# Nanobody substitutions against phosphoribosyl-AMP cyclohydrolase

A helical glutamate marked the binding site on phosphoribosyl-AMP cyclohydrolase: it paired with an arginine of the starting nanobody while also lying against one of its phenylalanines. All structures here were predicted, and every outcome was computed from them without measurement.

Target sequence: MDQDREQGSALDPRYDAAGLVTAVVTDHRSGEVLMLAHMNAEALAATLESGEATFFSRSRGRLWKKGESSGNVMRVVEARIDCDQDAIWLRCEPAGPACHTGERSCFYRRIDRDGPTLVRTIEV

Starting nanobody (VHH): QLQLVESGGGLVQAGGSMRLSCAASGSRRVFAAGWHRQAPGKQRELVAAIVLGTTTYDDSVKGRFTISRDNTKNTVYLQMNSLKVEDTAVYYCARLNVLEETFDYWGQGTQVTVSS

This is the structural model for those sequences.
């Protein structure tokens, strides 16, 4: 029941039609949002077992552990779930850049309303 | 390391019920697991799997068997109802490695015999 999800103590994620929930990843010290990804039940299980953030790739149809090949793993300090259990918040200690572009955060461009255009937030 | 020990098997008459338990020992908690069975002369087959709270079942047992977890006891269960003679098999508990999509730790198995 929806009340049990919002008020109870049981982990019962409300996965979407593709079997996924959204996961937001922050730097636990600064609160900066680093990336957003998706998790199925297997990804959440792997994350809880290892303490390292693991996601589901919609484009590849498989699990992937963030930073496994690069060494820039996302160590999970704390996992939270939102009130109706359809989104997960991973508070992490990043080992390096969170984005495959080399940026600290995948949110490195702001939308400038005037173009609209994209403007880098912090760059060379 | 992880060790899995099944219990609860035995002899039961057709139409009866039985609950299997799979106790996981060690410091590792088991969040994903499955029950397999192997009848004499047959290949081992997956009967039910659980990942956190999400369950899947082989069609031959759907509606009759229920897999569950007790996180506080680090134990996985298989409740078997409306048992049939064809459910006779050795039942194995196995931990699912969700990254490799394989079962990597296995119990020794427990015999379930359903008599008519």
């Amino acid at each position: 029941m929806d009340q049990d999800r919002e008020q109870g103590s049981a982990l019962d994620p409300r996965y979407d039609a593709a079997g996924l929930v959204t996961a937001v990843v922050t730097d636990h010290r600064s609160g900066e949002v680093l990336m957003l990804a998706h998790m199925n039940a297997e990804a959440l299980a792997a994350t809880l077992e290892s303490g390292e953030a693991t996601f589901f790739s919609r484009s590849r149809g498989r699990l992937w552990k963030k930073g496994e090949s690069s060494g820039n793993v996302m160590r999970v300090v704390e996992a939270r779930i939102d009130c109706d259990q359809d989104a997960i918040w991973l508070r992490c200690e990043p080992a390096g850049p969170a984005c495959h572009t080399g940026e600290r955060s995948c949110f490195y461009r702001r939308i400038d309303r005037d173009g609209p255009t994209l403007v880098r937030t912090i760059e060379v | 390391q992880l060790q899995l020990v099944e219990s609860g098997g035995g002899l039961v008459q057709a139409g009866g019920s039985m609950r299997l338990s799979c106790a996981a020992s060690g410091s590792r908690r088991v969040f994903a697991a499955g029950w397999h069975r192997q009848a004499p002369g047959k290949q081992r087959e997956l009967v039910a799997a659980i990942v956190l709270g999400t369950t899947t079942y082989d069609d031959s047992v759907k509606g009759r068997f229920t897999i569950s977890r007790d996180n506080t006891k680090n134990t996985v269960y298989l409740q078997m109802n409306s048992l049939k003679v064809e459910d006779t098999a050795v039942y194995y508990c196995a931990r699912l490695n969700v990254l490799e999509e394989t079962f990597d730790y296995w119990g020794q198995g427990t015999q379930v015999t359903v008599s008519s």

Residues were numbered sequentially along each chain, not by an antibody scheme. The glutamate, target E49, formed its salt bridge with binder R95 in CDR3, and all three CDR loops met the helical stretch from target A41 to E49. Each candidate carried one substitution and was compared with the parent sequence, the best design up to that point.

## A32→H

Binder A32 in CDR1, which only grazed target E49, was changed to histidine. The candidate was inferior by the score. It could not be placed reliably on the target, so any lack of room for the ring remained conjecture.

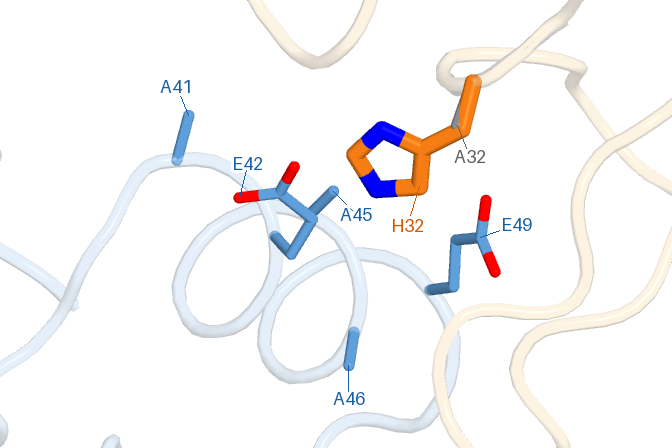
A32→H laid onto the parent's pose near target A41, E42, A45, A46 and E49, with the old side chain gray, the new one orange and target residues blue. Only one of the repeated predictions is pictured each time, with dashes for its possible hydrogen bonds; some don't hold up in repeat predictions, and the text doesn't count them.

## G53→S

Serine replaced binder G53, a CDR2 residue with no consistent target contact. By the score, this candidate was superior, and it became the parent sequence. S53 rested against target loop residue D12 and hydrogen-bonded to it. A small hydroxyl group suits an aspartate, and this added polar contact probably explained the gain.

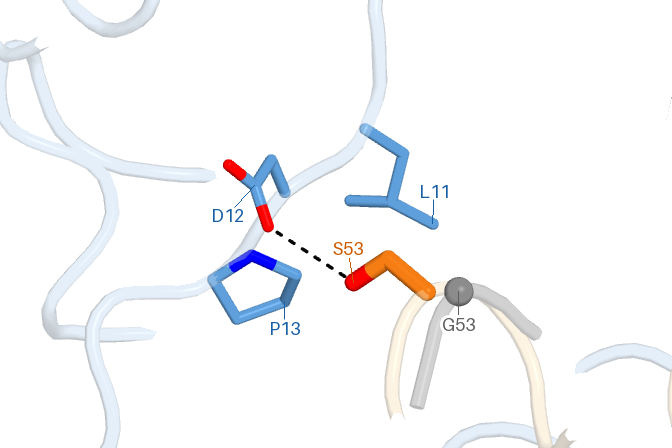
G53→S beside target L11, D12 and P13.

## F31→T

Binder F31 in CDR1, which lay against target L48 and E49, was exchanged for threonine. The result was far inferior by the score, and no dependable binding arrangement emerged. A short side chain probably could not replace the broad surface that the ring offered the helix.

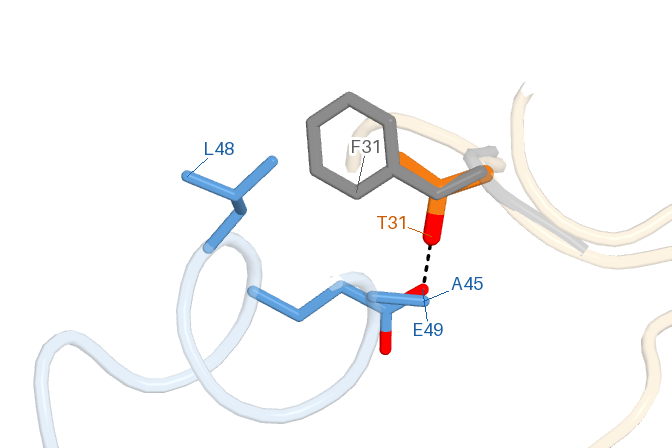
F31→T with target A45, L48 and E49.

## V51→H

Histidine was introduced at binder V51, a CDR2 contact for target A41 and E42. This candidate proved far inferior by the score. Its position on the target was uncertain; a larger, more polar ring may have fitted poorly so close to the helix.

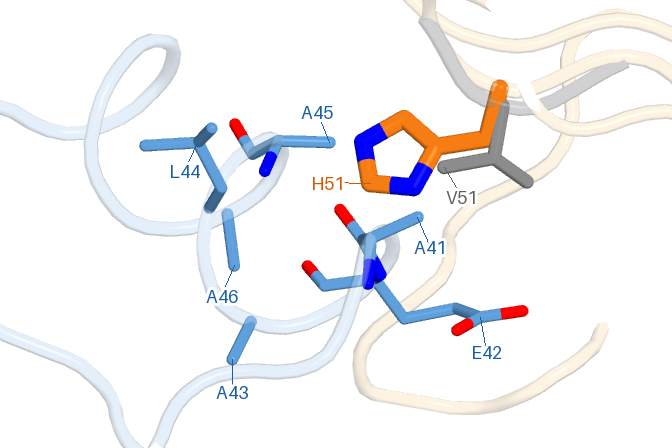
V51→H laid onto the parent's pose beside target A41 through A46.

## S53→L

Binder S53, the hydrogen-bond partner of target D12, was changed to leucine. The score placed the candidate as far inferior. No trustworthy complex was obtained, but leucine lacks a hydroxyl and would plausibly have put hydrocarbon bulk beside a charged group.

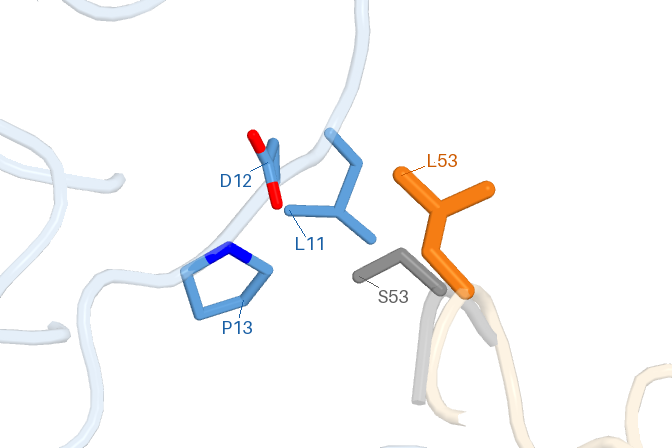
S53→L near target L11, D12 and P13.

## L99→M

In CDR3, binder L99 touched target A46 and L63 and was replaced by methionine. Superior by the score, the substitution was carried forward with S53. M99 kept both contacts and also reached target T54, on a strand. Its longer, flexible chain probably spanned the helix and strands more easily.

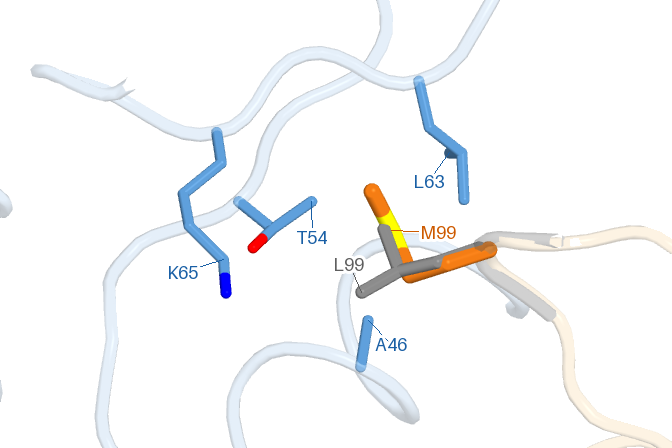
L99→M with target A46, T54, L63 and K65.

## V98→L

Leucine took the place of binder V98, which contacted target E42, A46 and L63 from CDR3. The candidate was inferior by the score. L98 traded target L63 for A45, while binder S53 lost its hold on target D12 and binder M99 left target A46. The extra bulk may have shifted how the nanobody sat.

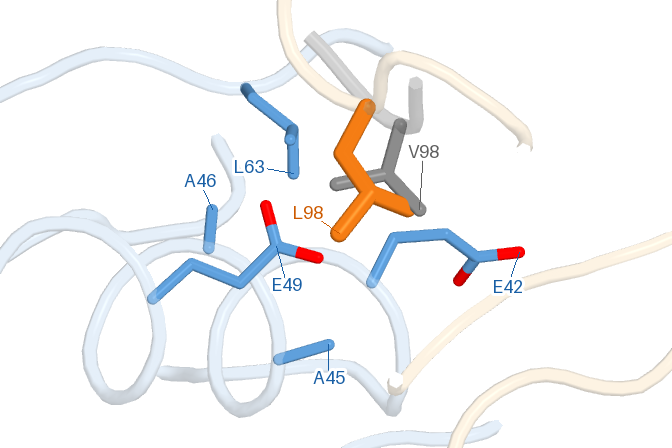
V98→L among target E42, A45, A46, E49 and L63.

## L52→T

Binder L52 in CDR2, then touching target L11, L44 and A45, was changed to threonine. By the score, the result was inferior. T52 kept only L44 and A45, and binder S53 abandoned target D12 for a hydrogen bond to the backbone of target L11. Binder F31 gained contact with target A45 and a backbone hydrogen bond to E49, apparently too little to offset these losses.

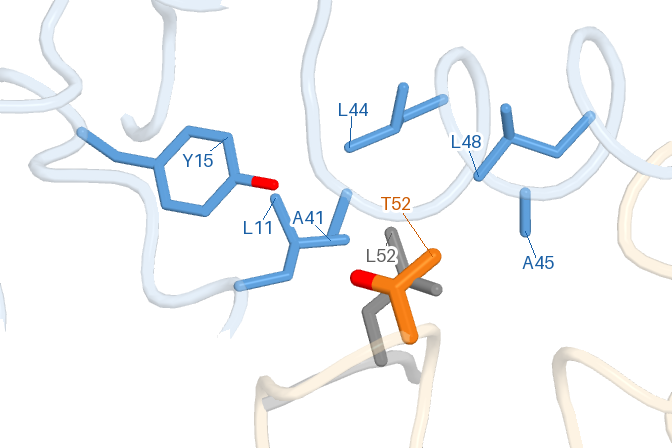
L52→T with target L11, Y15, A41, L44, A45 and L48.

## M99→R

Arginine replaced binder M99, which lay against target A46, T54 and L63. This candidate came out inferior by the score. R99 formed a salt bridge with target E68, but lost target T54 and approached the positively charged target K65. Repulsion and poorer packing probably outweighed the new ion pair.

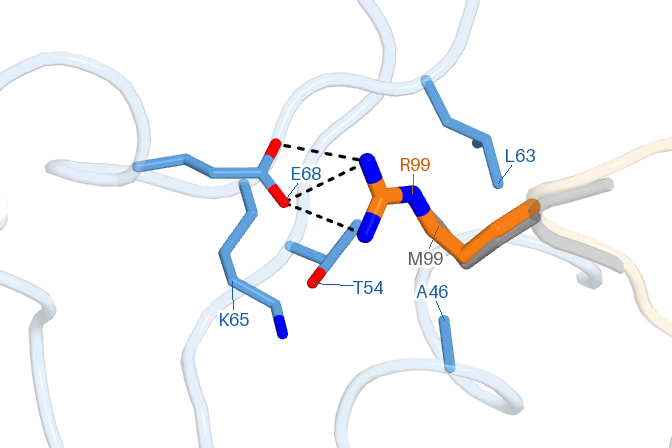
M99→R beside target A46, T54, L63, K65 and E68.

## V98→I

Binder V98, in contact with target E42, A46 and L63, was extended to isoleucine. The substitution was inferior by the score. I98 met target A45 instead of L63, and binder S53 no longer nestled against target D12. Keeping valine's branching apparently did not make up for the added carbon.

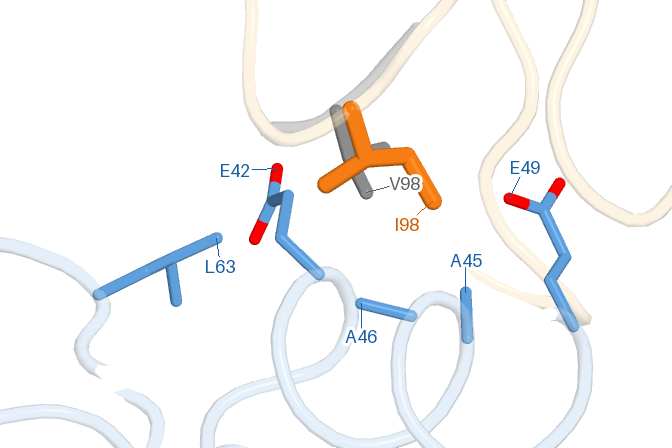
V98→I with target E42, A45, A46, E49 and L63.

## V98→M

Methionine was placed at binder V98, between target E42, A46 and L63. The score rated it inferior. Target L63 again gave way to A45, and binder S53 lost its packing with target D12. Binder M99 gained target W64 but lost A46. Even a flexible chain seemed too large here.

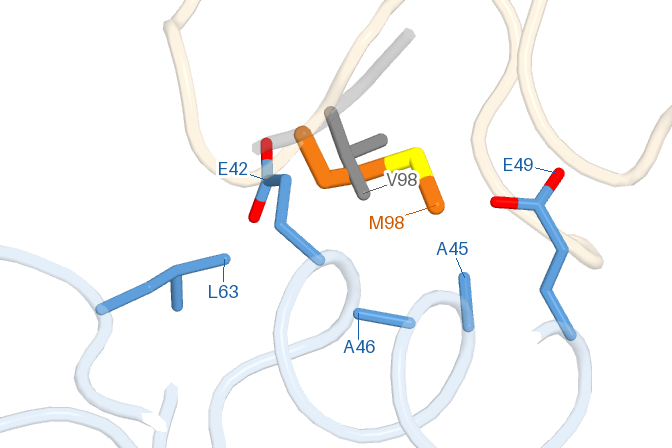
V98→M near target E42, A45, A46, E49 and L63.

## T54→V

The binder's own T54, in CDR2, lightly brushed target Y15 and A41 and was changed to valine. The candidate was superior by the score and became the parent sequence, retaining S53 and M99. V54 settled against both target residues. Swapping a hydroxyl for a methyl at nearly constant size probably suited the aromatic ring and alanine.

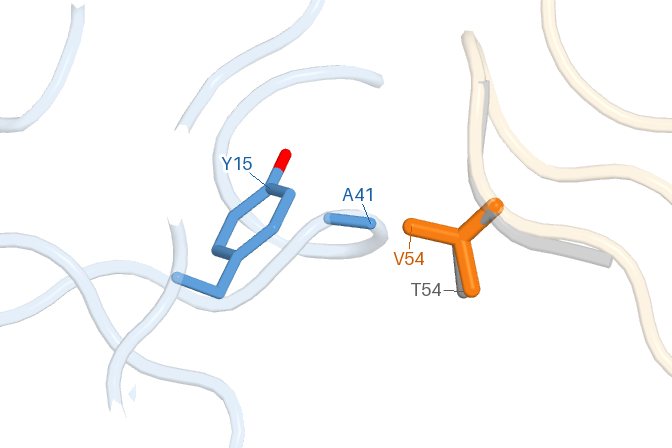
Binder T54→V beside target Y15 and A41.

## M99→E

Binder M99, still touching target A46, T54 and L63, was replaced by glutamate. The outcome was inferior by the score. E99 retained only A46 and formed no salt bridge with target K65. Together with the arginine result, this suggested that nonpolar packing mattered more here than charge of either sign.

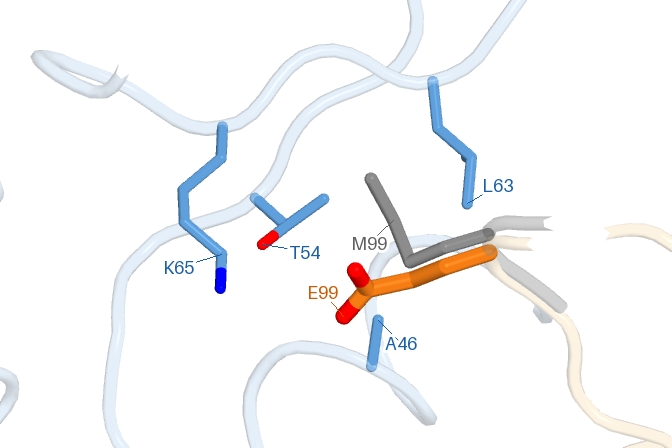
M99→E with target A46, T54, L63 and K65.

## L52→I

Isoleucine replaced binder L52, which contacted target L44 and A45 in this parent. The two sequences were comparable by the score, and leucine was retained. I52 additionally reached target L11 and P13, and binder F31 gained target A45. The position seemed to accept either isomer, although the contacts did not explain why extra packing brought no gain.

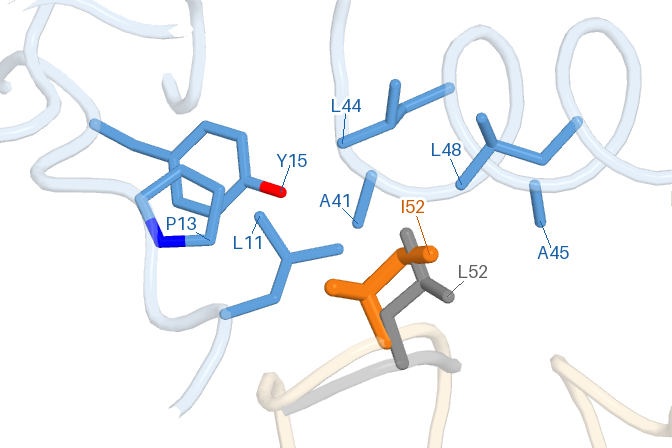
L52→I among target L11, P13, Y15, A41, L44, A45 and L48.

## S53→G

Binder S53, hydrogen-bonded to target D12, was returned to glycine. By the score, the reversion was far inferior. G53 made no lasting target contact, supporting the inference that serine anchored CDR2 to the aspartate.

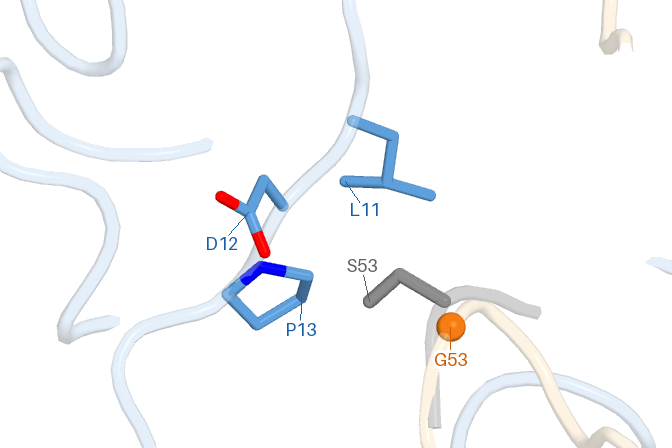
S53→G beside target L11, D12 and P13.

## F31→V

Valine was substituted for binder F31, the ring against target L48 and E49. This candidate was inferior by the score. V31 touched target A45 and E49 but missed L48. As with threonine, a shorter side chain probably covered too little of the helix.

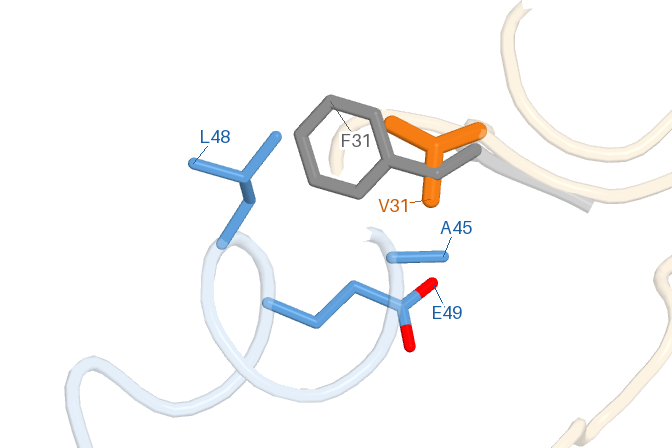
F31→V with target A45, L48 and E49.

## V98→I alongside V54

Binder V98, still against target E42, A46 and L63, was changed to isoleucine in the parent now carrying V54. It proved inferior by the score. I98 exchanged target L63 for A45 with no contact changes elsewhere, pointing to this exchange as the likely cost shared by all the larger residues tried here.

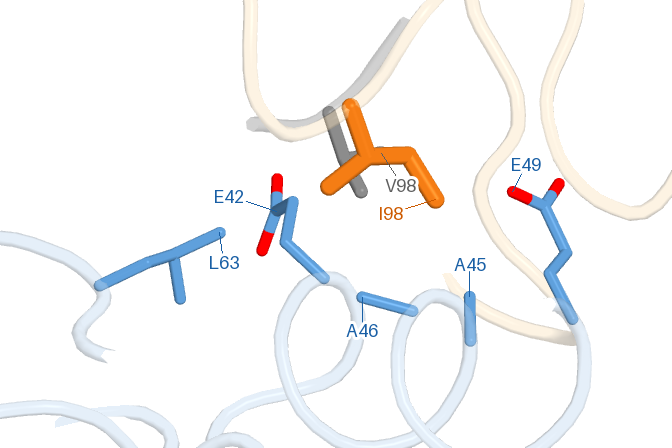
V98→I near target E42, A45, A46, E49 and L63.

## G53→S, T54→V and L99→M combined

The best design carried these three substitutions and was far superior to the start by the score. Its interface was predicted with moderate confidence.

Final sequence: QLQLVESGGGLVQAGGSMRLSCAASGSRRVFAAGWHRQAPGKQRELVAAIVLSVTTYDDSVKGRFTISRDNTKNTVYLQMNSLKVEDTAVYYCARLNVMEETFDYWGQGTQVTVSS

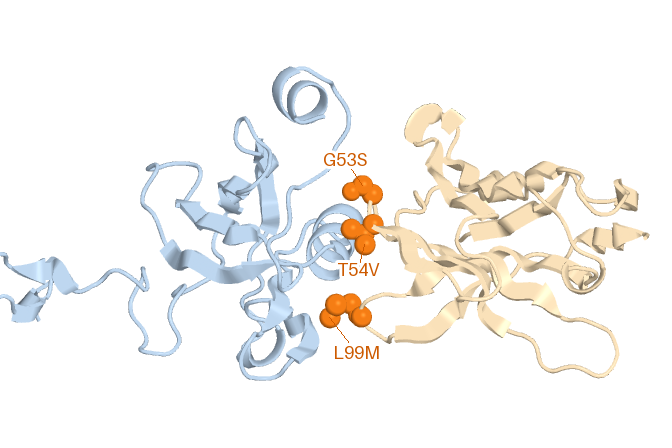
The final complex, with the target pale blue, the binder pale orange and the side chains changed by G53→S, T54→V and L99→M as orange spheres.

The predictions favored nonpolar coverage of the target helix, flanked by two polar contacts: binder S53 with target D12, and binder R95, which was never varied, with target E49. In CDR1 they preferred aromatic F31 against target L48 and E49, and alanine over histidine at 32. In CDR2 they favored compact V51 against target A41 and E42, leucine or isoleucine at 52 against target L44 and A45, and V54 against target Y15 and A41. CDR3 did best with small V98 touching target L63 and flexible, uncharged M99 reaching target T54.

On the binder, the predictions argued against shortening residue 31, placing histidine at 51 or threonine at 52, removing the hydroxyl at 53, enlarging 98, or putting either charge at 99.